# Sequence edits to a designed minibinder against a Streptomyces carrier domain-containing protein

## Sequences and binding site

The target was a carrier domain-containing protein from Streptomyces; the sequence used may be one domain of it. The binder was a 94-residue minibinder.

Target sequence: MGTVSKQELAKRVKSVVVDALDLDMEASALADDMSLYSSTLKMDSMTLLHLLVTFEGEFDIEIDDEIVMNANLDTVHSLVNLVWGVVSTRDAEPVPVAARDGLEG

Starting binder sequence: SRLEALVEAAAELIEEADRAAESGEDEREKVYLLEKAIILIFAILFEADDDEDGEEVEELAEELLGQIVSKYPEFRDRIERYERLFITLWNMFN

Co-folded model of the target and the binder:
């Protein structure tokens, strides 16, 4: 069970971006509003797929095309939100009722 | 020529993955190399479709993808998902 804050996850996402894209910059220098299409990131279809696949391994998640379509990917913040949404939904699942049968007493 | 060089690069990634698989030392490296090869193959296929000289390159890239599926059948579902992802991403940029 993760108790990771969104801020901590965002730092990790940015670190993965810098490392996966082999950028010559510090992860902390990736502004949230920086465009994925900017001269710094220069995202294209291949690069973004590579990045999403890297996220899957790093965060042990699966990113389907529907998630991407709904994410409206345009900025660094949108990448953080995509990963946060998948991770937090996975971690937020309630404890199975059978495992907590004494709670209602 | 550029596309041909990319096909050669994809073939090299598959060969490296084959060597990693044979050694059995690093399953993670095998997976990483195959992921990179698959992503590159899809980039080649979509770019070659736009290129008037691309038919031969497309055939070579499709053969490489077939080799991956034949050698590593556990990657079949992953390849299908990557294809859907790539189509979605391609439409975003084009």
């Amino acid at each position: 069970m993760g108790t990771v804050s969104k801020q901590e996850l965002a730092k990790r996402v940015k670190s993965v971006v810098v490392d996966a894209l082999d950028l010559d910059m510090e992860a902390s220098a990736l502004a949230d509003d920086m465009s994925l299409y900017s001269s710094t990131l220069k995202m294209d279809s291949m690069t973004l797929l590579h990045l999403l696949v890297t996220f899957e391994g790093e965060f042990d998640i699966e990113i389907d095309d529907e998630i991407v379509m709904n994410a409206n990917l345009d900025t660094v913040h949108s990448l953080v939100n995509l990963v946060w949404g998948v991770v937090s939904t996975r971690d937020a699942e309630p404890v199975p009722v059978a495992a907590r049968d004494g709670l209602e007493g | 020529s550029r596309l041909e060089a990319l096909v050669e690069a994809a073939a090299e990634l598959i060969e490296e993955a084959d060597r990693a698989a044979e050694s059995g030392e690093d399953e993670r490296e095998k997976v990483y190399l195959l992921e990179k090869a698959i992503i590159l193959i899809f980039a080649i296929l979509f770019e070659a479709d736009d290129d008037e000289d691309g038919e031969e390159v497309e055939e070579l890239a499709e053969e490489l993808l077939g080799q991956i599926v034949s050698k590593y059948p556990e990657f079949r579902d992953r390849i299908e998902r990557y294809e859907r992802l790539f189509i979605t991403l391609w439409n975003m940029f084009n």

All structures and binding effects described here were computed from models, and none has been tested by experiment.

The target site combined a greasy surface with an acidic rim. Target residues Met46, Leu48, Leu49, Leu52, Val53, Val68, Met69 and Leu73 supplied most of the nonpolar area, while Asp44, Glu56, Glu62, Asp64 and Asp65 supplied negative charge. Two binder helices covered it. On helix 4, Leu85, Phe86, Leu89 and Phe93 lay against the nonpolar surface, and Arg81 and Arg84 met the acids. Helix 2 contributed Glu35, Ile39 and Ala43. Each design below was compared with the parent sequence, meaning the best design up to that point.

## Phe86 to Trp

This design changed binder Phe86, on helix 4, to Trp. It was a poorer predicted binder, so Phe86 was kept. Both side chains packed against target Ser45, Met46 and Leu49, but Arg81 of the binder lost its salt bridge with target Glu62. The larger Trp may have crowded its surroundings.

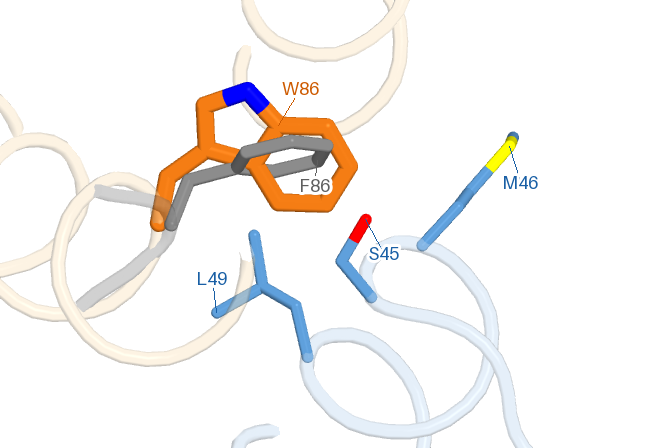
Binder edit Phe86 to Trp, old side chain gray and new one orange, with target residues Ser45, Met46 and Leu49 in blue. Each close-up shows one of several predicted models, with close polar atoms joined by dashes; the text follows the consensus of the predictions, so the two can differ.

## Glu35 to Val, Ala43 to Met and Arg81 to Leu

Three binder edits were made together: Glu35 to Val and Ala43 to Met on helix 2, and Arg81 to Leu on helix 4. Predicted binding was far weaker, and none was carried forward. Val35 still packed on target Val53, and Met43 on target Met46. Arg81 had formed salt bridges with target Glu56 and Glu62 and a hydrogen bond to the backbone of Ile63; Leu81 only packed on Glu62 and Asp64. Losing a positive charge beside these acids probably hurt, though the edits were not separated.

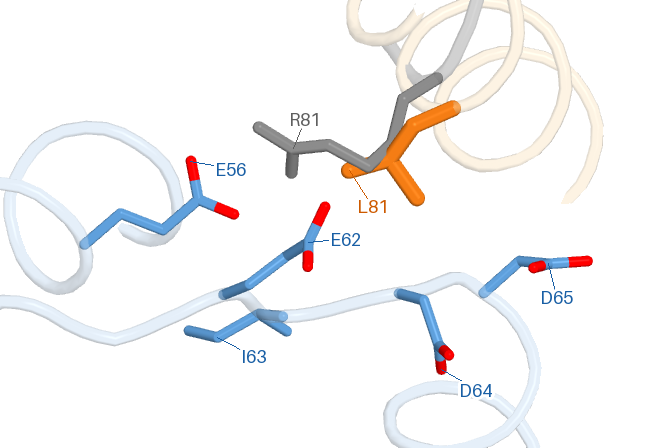
Binder edit Arg81 to Leu, with target residues Glu56, Glu62, Ile63, Asp64 and Asp65.

## Glu35 to Ile and Phe93 to Tyr

Binder Glu35 became Ile, and Phe93, near the end of helix 4, became Tyr. Together they were expected to hurt binding, and the parent sequence stayed unchanged. Ile35 kept its packing on target Val53. Tyr93 gained a hydrogen bond to target Tyr37 but no longer packed on Met43. The added polar group may not have repaid its cost in a largely nonpolar contact, but either edit could be responsible.

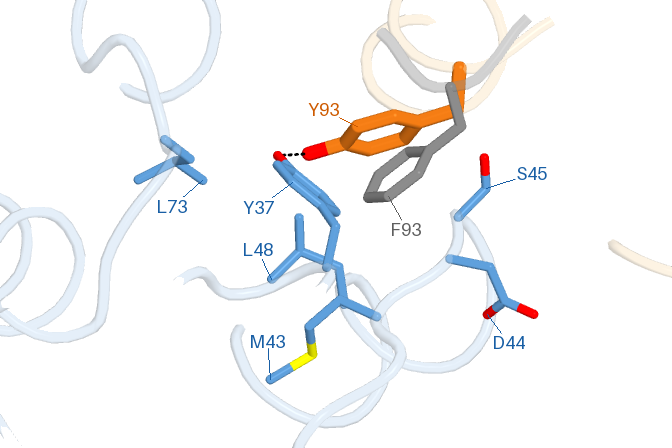
Binder edit Phe93 to Tyr, with target residues Tyr37, Met43, Asp44, Ser45, Leu48 and Leu73.

## Leu85 to Ile and Phe86 to Leu

Two neighboring helix 4 residues of the binder were edited, Leu85 to Ile and Phe86 to Leu. The pair was a better predicted binder, and both edits entered the parent sequence. Ile85 exchanged packing on target Asp64 for packing on Val68, keeping Leu49 and Asp65. Leu86 held Ser45 and Met46 but gave up Leu49. Binder Leu89 also moved onto target Val68 and off Leu52. A closer nonpolar fit around Val68 is a plausible reason, with credit shared between the edits.

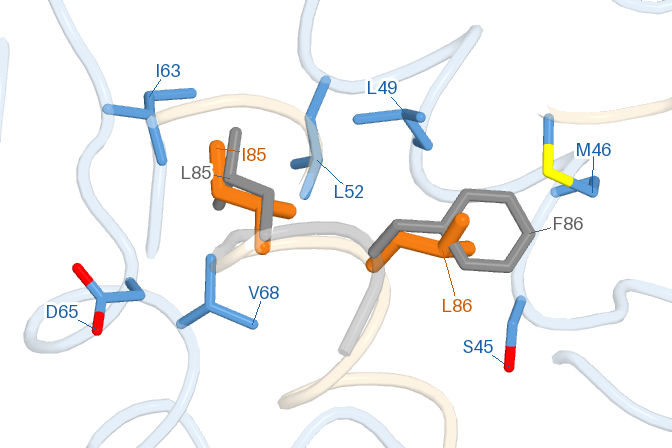
Binder edits Leu85 to Ile and Phe86 to Leu, with target residues Ser45, Met46, Leu49, Leu52, Ile63, Asp65 and Val68.

## Arg28 to Glu, Ile39 to Met and Arg81 to Ser

On the binder, Arg28 became Glu, Ile39 became Met and Arg81 became Ser. This design was expected to be a much weaker binder, and the parent sequence was retained. Residue 28 had no steady target contact in either form. Met39 kept target His50 but lost Val53. Ser81 packed on Val53 and formed a hydrogen bond to Glu56, without the salt bridges of Arg81. The whole binder shifted, and Arg84 swapped its salt bridge with target Asp65 for one with Glu56. Lost charge pairing at position 81 probably contributed, but its share is unknown.

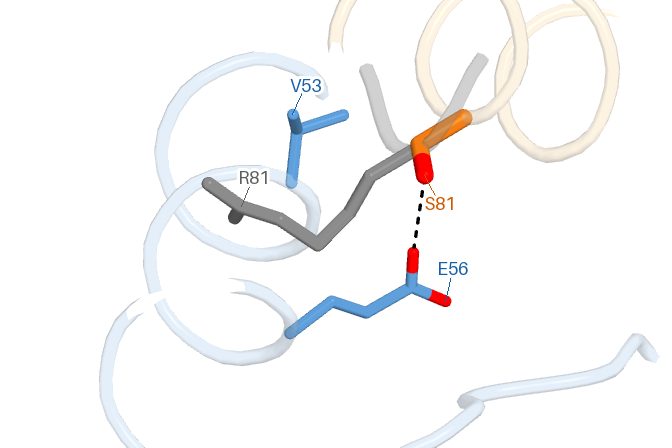
Binder edit Arg81 to Ser, with the old binder laid onto the new pose and target residues Val53 and Glu56.

## Glu12 to Arg, Lys36 to Leu and Glu58 to Arg

These binder edits fell on three helices: Glu12 to Arg on helix 1, Lys36 to Leu on helix 2 and Glu58 to Arg on helix 3. Predicted binding was stronger, and all three joined the parent sequence. Neither Arg touched the target steadily, and Leu36 only grazed target His50. Elsewhere, the backbone of binder Leu89 gained a hydrogen bond to target Ser45, and Trp90 packed on the same residue. Replacing two negative charges with positive ones may have suited the acidic target at a distance, but the contacts do not settle the cause.

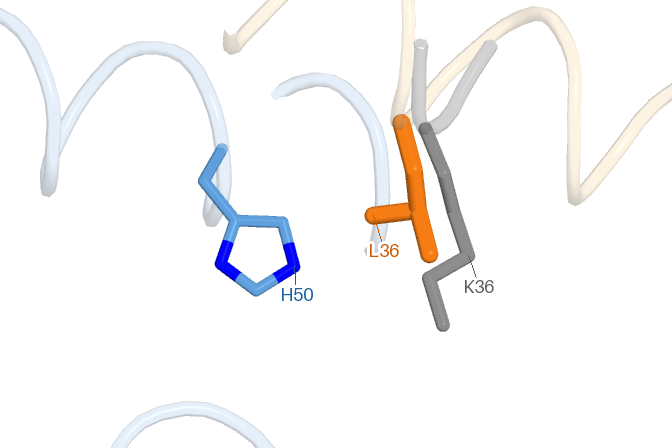
Binder edit Lys36 to Leu, with target residue His50.

## Ile39 to Phe and Phe93 to Asp

Binder Ile39, on helix 2, was changed to Phe, and Phe93, on helix 4, to Asp. The design was a far poorer predicted binder and was not adopted. Phe39 gained target Met46 and kept His50, but lost Val53. Asp93 left only faint contact with Tyr37 and Ser45, where Phe93 had packed on both and on Leu48. A small, charged side chain could not replace that nonpolar area, a likely part of the loss.

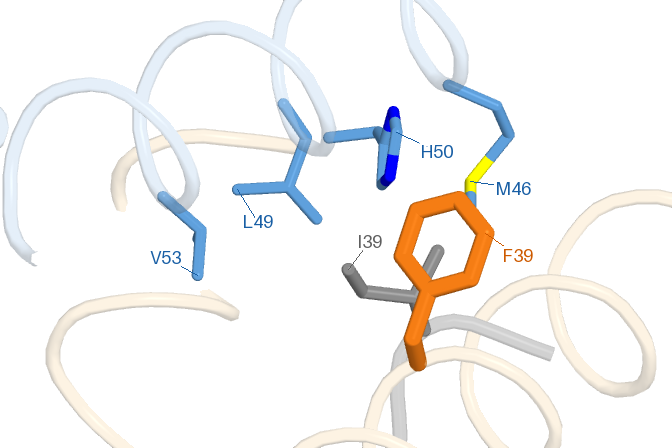
Binder edit Ile39 to Phe, with target residues Met46, Leu49, His50 and Val53.

## Arg84 to Lys, Leu86 to Arg and Met92 to Tyr

Three helix 4 residues of the binder changed at once: Arg84 to Lys, Leu86 to Arg and Met92 to Tyr. The combination was expected to hurt binding badly, and the parent sequence stood. Lys84 packed on target Asp65 without the former salt bridge. Arg86 kept Met46 and Leu49 but lost Ser45. Tyr92 stayed on Leu73 and added a hydrogen bond to the backbone of Val68. The charge brought in at position 86, beside nonpolar residues, is a reasonable suspect, though not an isolated one.

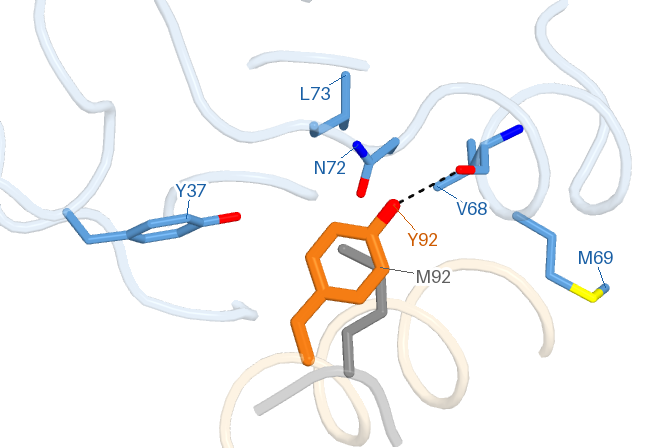
Binder edit Met92 to Tyr, with target residues Tyr37, Val68, Met69, Asn72 and Leu73.

## Leu36 to Ala and Leu89 to Ile

Leu36 of the binder was trimmed to Ala, and Leu89, central to helix 4, became Ile. Predicted binding was weaker, so both Leu residues remained. Ala36 lost the slight touch on target His50. Ile89 still packed on Ser45, Leu48 and Leu49, but lost Val68 and the backbone hydrogen bond to Ser45. Helix 2 rearranged too: binder Ile39 left target His50 and Val53 for Met46. The reduced contact around Val68 and Val53 may explain the result, but not which edit caused it.

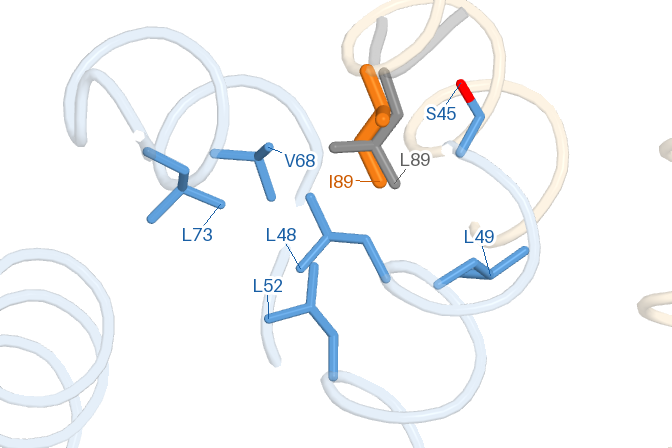
Binder edit Leu89 to Ile, with target residues Ser45, Leu48, Leu49, Leu52, Val68 and Leu73.

## Ala37 to Val, Ile68 to Leu and Ile85 to Leu

This design edited binder Ala37 to Val, Ile68 to Leu and Ile85 to Leu. It was expected to be a weaker binder, and nothing was carried forward. Residues 37 and 68 had no steady target contact before or after. Leu85 gained target Ile63 and Asp64 but lost Val68, while binder Trp90 came off Ser45. Contact with Val68 may matter more than the additional contacts near the acids, although three edits were involved.

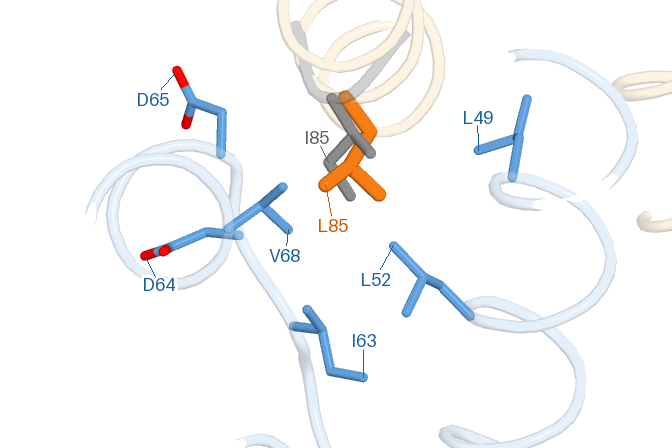
Binder edit Ile85 to Leu, made with two other edits, with target residues Leu49, Leu52, Ile63, Asp64, Asp65 and Val68.

## Arg84 to Lys

Here binder Arg84 alone became Lys. Predicted binding was essentially unchanged, and Arg84 was retained. Lys84 still packed on target Asp65, although the modeled salt bridge disappeared. Both side chains are positively charged, which probably explains why the exchange was tolerated.

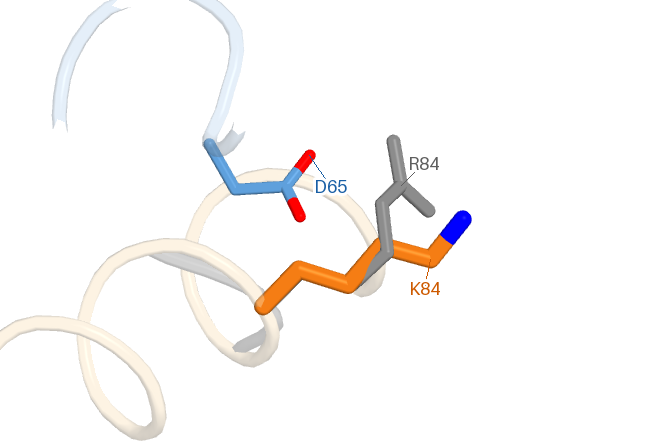
Binder edit Arg84 to Lys, with target residue Asp65.

## Ile85 to Leu

Binder Ile85 was changed to Leu with no other edit. The design was a poorer predicted binder, so Ile85 stayed. Leu85 again reached target Ile63 and Asp64 and again lost Val68; binder Leu89 also lost Val68, along with its backbone hydrogen bond to Ser45. Since Ile and Leu are equally nonpolar and similar in size, the difference in shape is the likeliest cause.

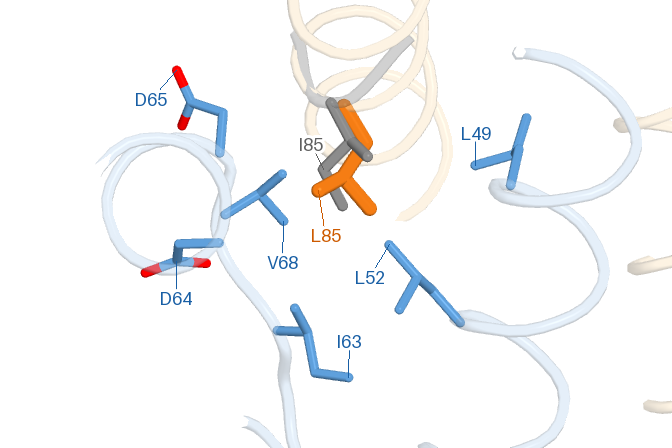
Binder edit Ile85 to Leu on its own, with target residues Leu49, Leu52, Ile63, Asp64, Asp65 and Val68.

## Thr88 to Ile and Asn94 to Arg

Binder Thr88, on helix 4, became Ile, and Asn94, in the end loop, became Arg. The pair was predicted to bind about as well as the parent sequence, which was left as it was. Ile88 kept target Met69 but exchanged Val68 for Asp65, and residue 94 had no steady contact in either form. A contact gained for one lost fits the even result.

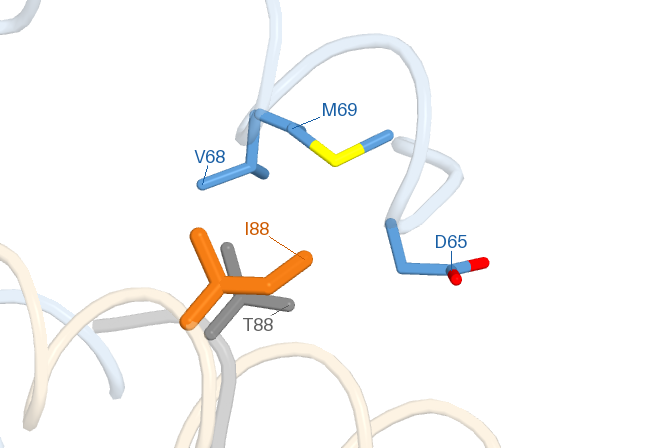
Binder edit Thr88 to Ile, with target residues Asp65, Val68 and Met69.

## Phe42 to His and Arg81 to Tyr

Two binder edits were paired, Phe42 to His on helix 2 and Arg81 to Tyr on helix 4. Predicted binding was far weaker, and neither was kept. The modeling could not place this design reliably, so its new contacts cannot be read. In the parent sequence, Phe42 merely brushed target Met46, whereas Arg81 held salt bridges with Glu56 and Glu62. Loss of that positive charge is a plausible cause, but not a proven one.

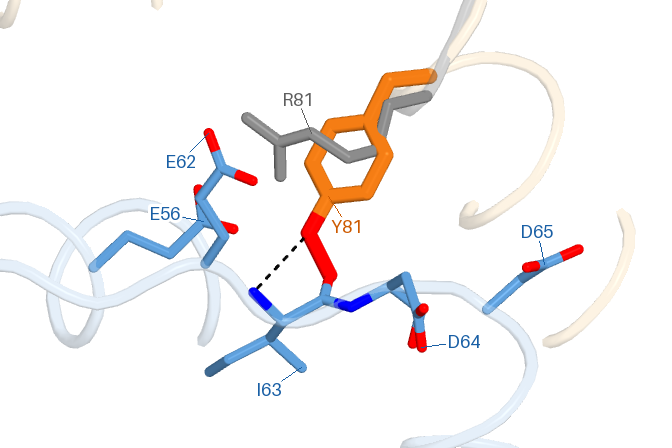
Binder edit Arg81 to Tyr, with target residues Glu56, Glu62, Ile63, Asp64 and Asp65.

## Ile85 to Arg

A single edit turned binder Ile85 into Arg. It was expected to hurt binding severely, and Ile85 remained. Arg85 formed salt bridges with target Glu56 and Asp65 and a hydrogen bond to the backbone of Ile63, yet lost Val68. Binder Leu89 lost Val68 as well. The new charge pairs apparently did not repay the cost of putting a charged side chain where a nonpolar one had packed.

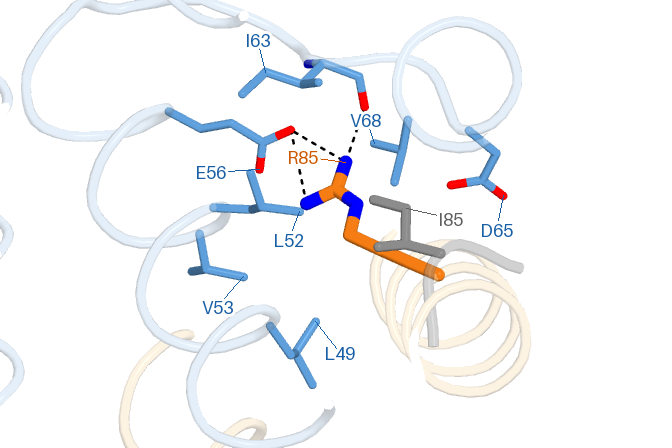
Binder edit Ile85 to Arg, with target residues Leu49, Leu52, Val53, Glu56, Ile63, Asp65 and Val68.

## Leu86 to Met

Binder Leu86 alone was changed to Met. Predicted binding was stronger, and Met86 entered the parent sequence. Met86 packed on target Ser45 and Leu49 but not Met46; binder Phe93 gained Met43, while Trp90 lost Ser45. The contact changes do not clearly explain the gain. Met's flexible, nonpolar side chain may simply have fitted better.

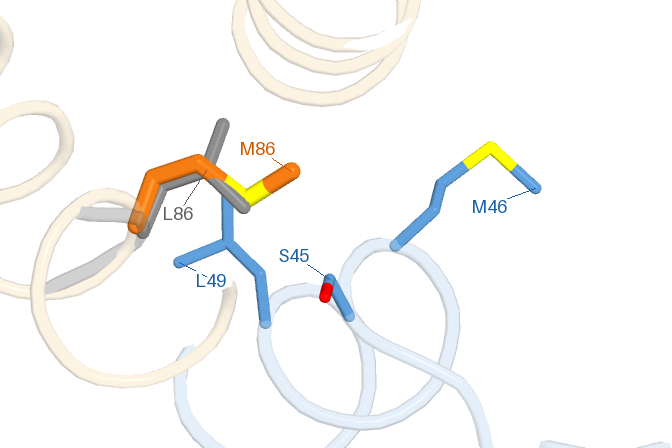
Binder edit Leu86 to Met, with target residues Ser45, Met46 and Leu49.

## Glu35 to Tyr and Met86 to Phe

Binder Glu35 became Tyr, and Met86 became Phe. The design was a far poorer predicted binder, leaving Glu35 and Met86 in place. Tyr35 still packed on target Val53. Phe86 even regained Met46 while keeping Ser45 and Leu49, but binder Thr88 lost Val68. Two bulky aromatic rings may have strained the packing; the contacts do not show which mattered more.

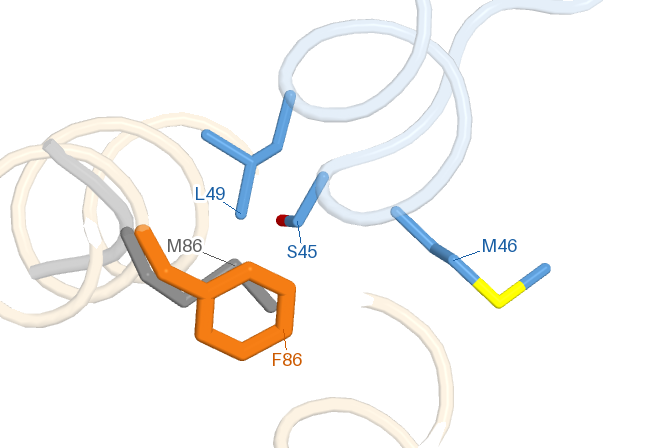
Binder edit Met86 to Phe, with target residues Ser45, Met46 and Leu49.

## Leu89 to Phe

Binder Leu89 was changed to Phe. This made no real difference to predicted binding, and Leu89 was retained. Phe89 held every target contact of Leu89 and added Leu52 and Leu73, while binder Thr88 lost Met69. The larger side chain was evidently accommodated, but its extra contacts brought no predicted benefit.

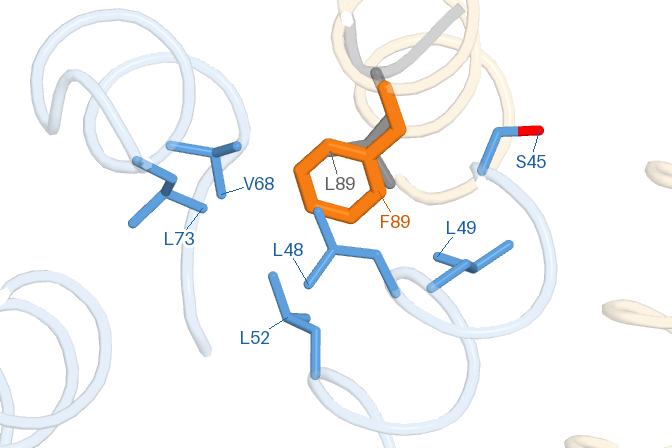
Binder edit Leu89 to Phe, with target residues Ser45, Leu48, Leu49, Leu52, Val68 and Leu73.

## Final design

The best design was the parent sequence carrying Glu12 to Arg, Lys36 to Leu, Glu58 to Arg, Leu85 to Ile and, at position 86, Phe to Leu to Met. It was a far better predicted binder than the starting sequence.

Final binder sequence: SRLEALVEAAARLIEEADRAAESGEDEREKVYLLELAIILIFAILFEADDDEDGEEVRELAEELLGQIVSKYPEFRDRIERYERIMITLWNMFN

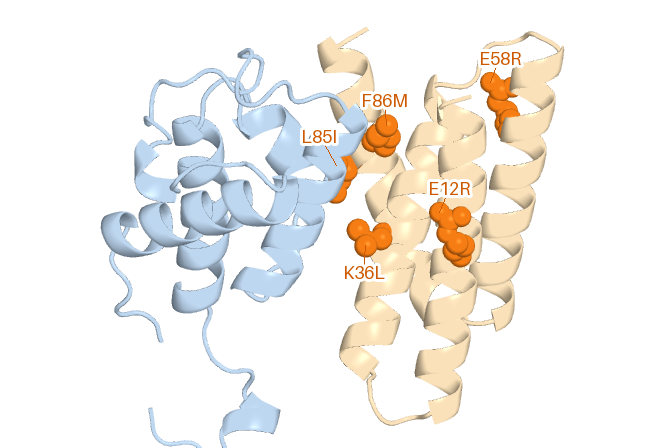
The whole final complex, with the target pale blue, the binder pale orange and side chains that differ from the start shown as orange spheres.

## What this target wants from a binder

The predictions favored a nonpolar helix 4 face flanked by positive charge. Position 85 gave the clearest lesson: Ile, packed on target Leu49, Asp65 and Val68, was preferred to Leu and strongly preferred to Arg, each tested alone. At position 86, Met was favored over Leu, and Trp fell below Phe; a flexible, nonpolar side chain looks safer there than a bulky ring or a charge. Position 89 needed a nonpolar side chain, with Leu and Phe about equal and Ile doubtful. At position 93, Phe is the sensible choice, since designs with Tyr or Asp were weaker, though always with a second edit.

Near the acids, position 84 accepted Arg or Lys. Arg81 is best kept: Leu, Ser and Tyr all appeared in much weaker designs, but never alone. On helix 2, keeping Ile39 and Glu35 is prudent for the same reason, with the same doubt. Away from the contacts, exchanging acidic residues for Arg may help against this acidic target, although that gain came from three edits together. What the predictions most advise against is placing charge within the nonpolar patch, even where it can find a salt bridge.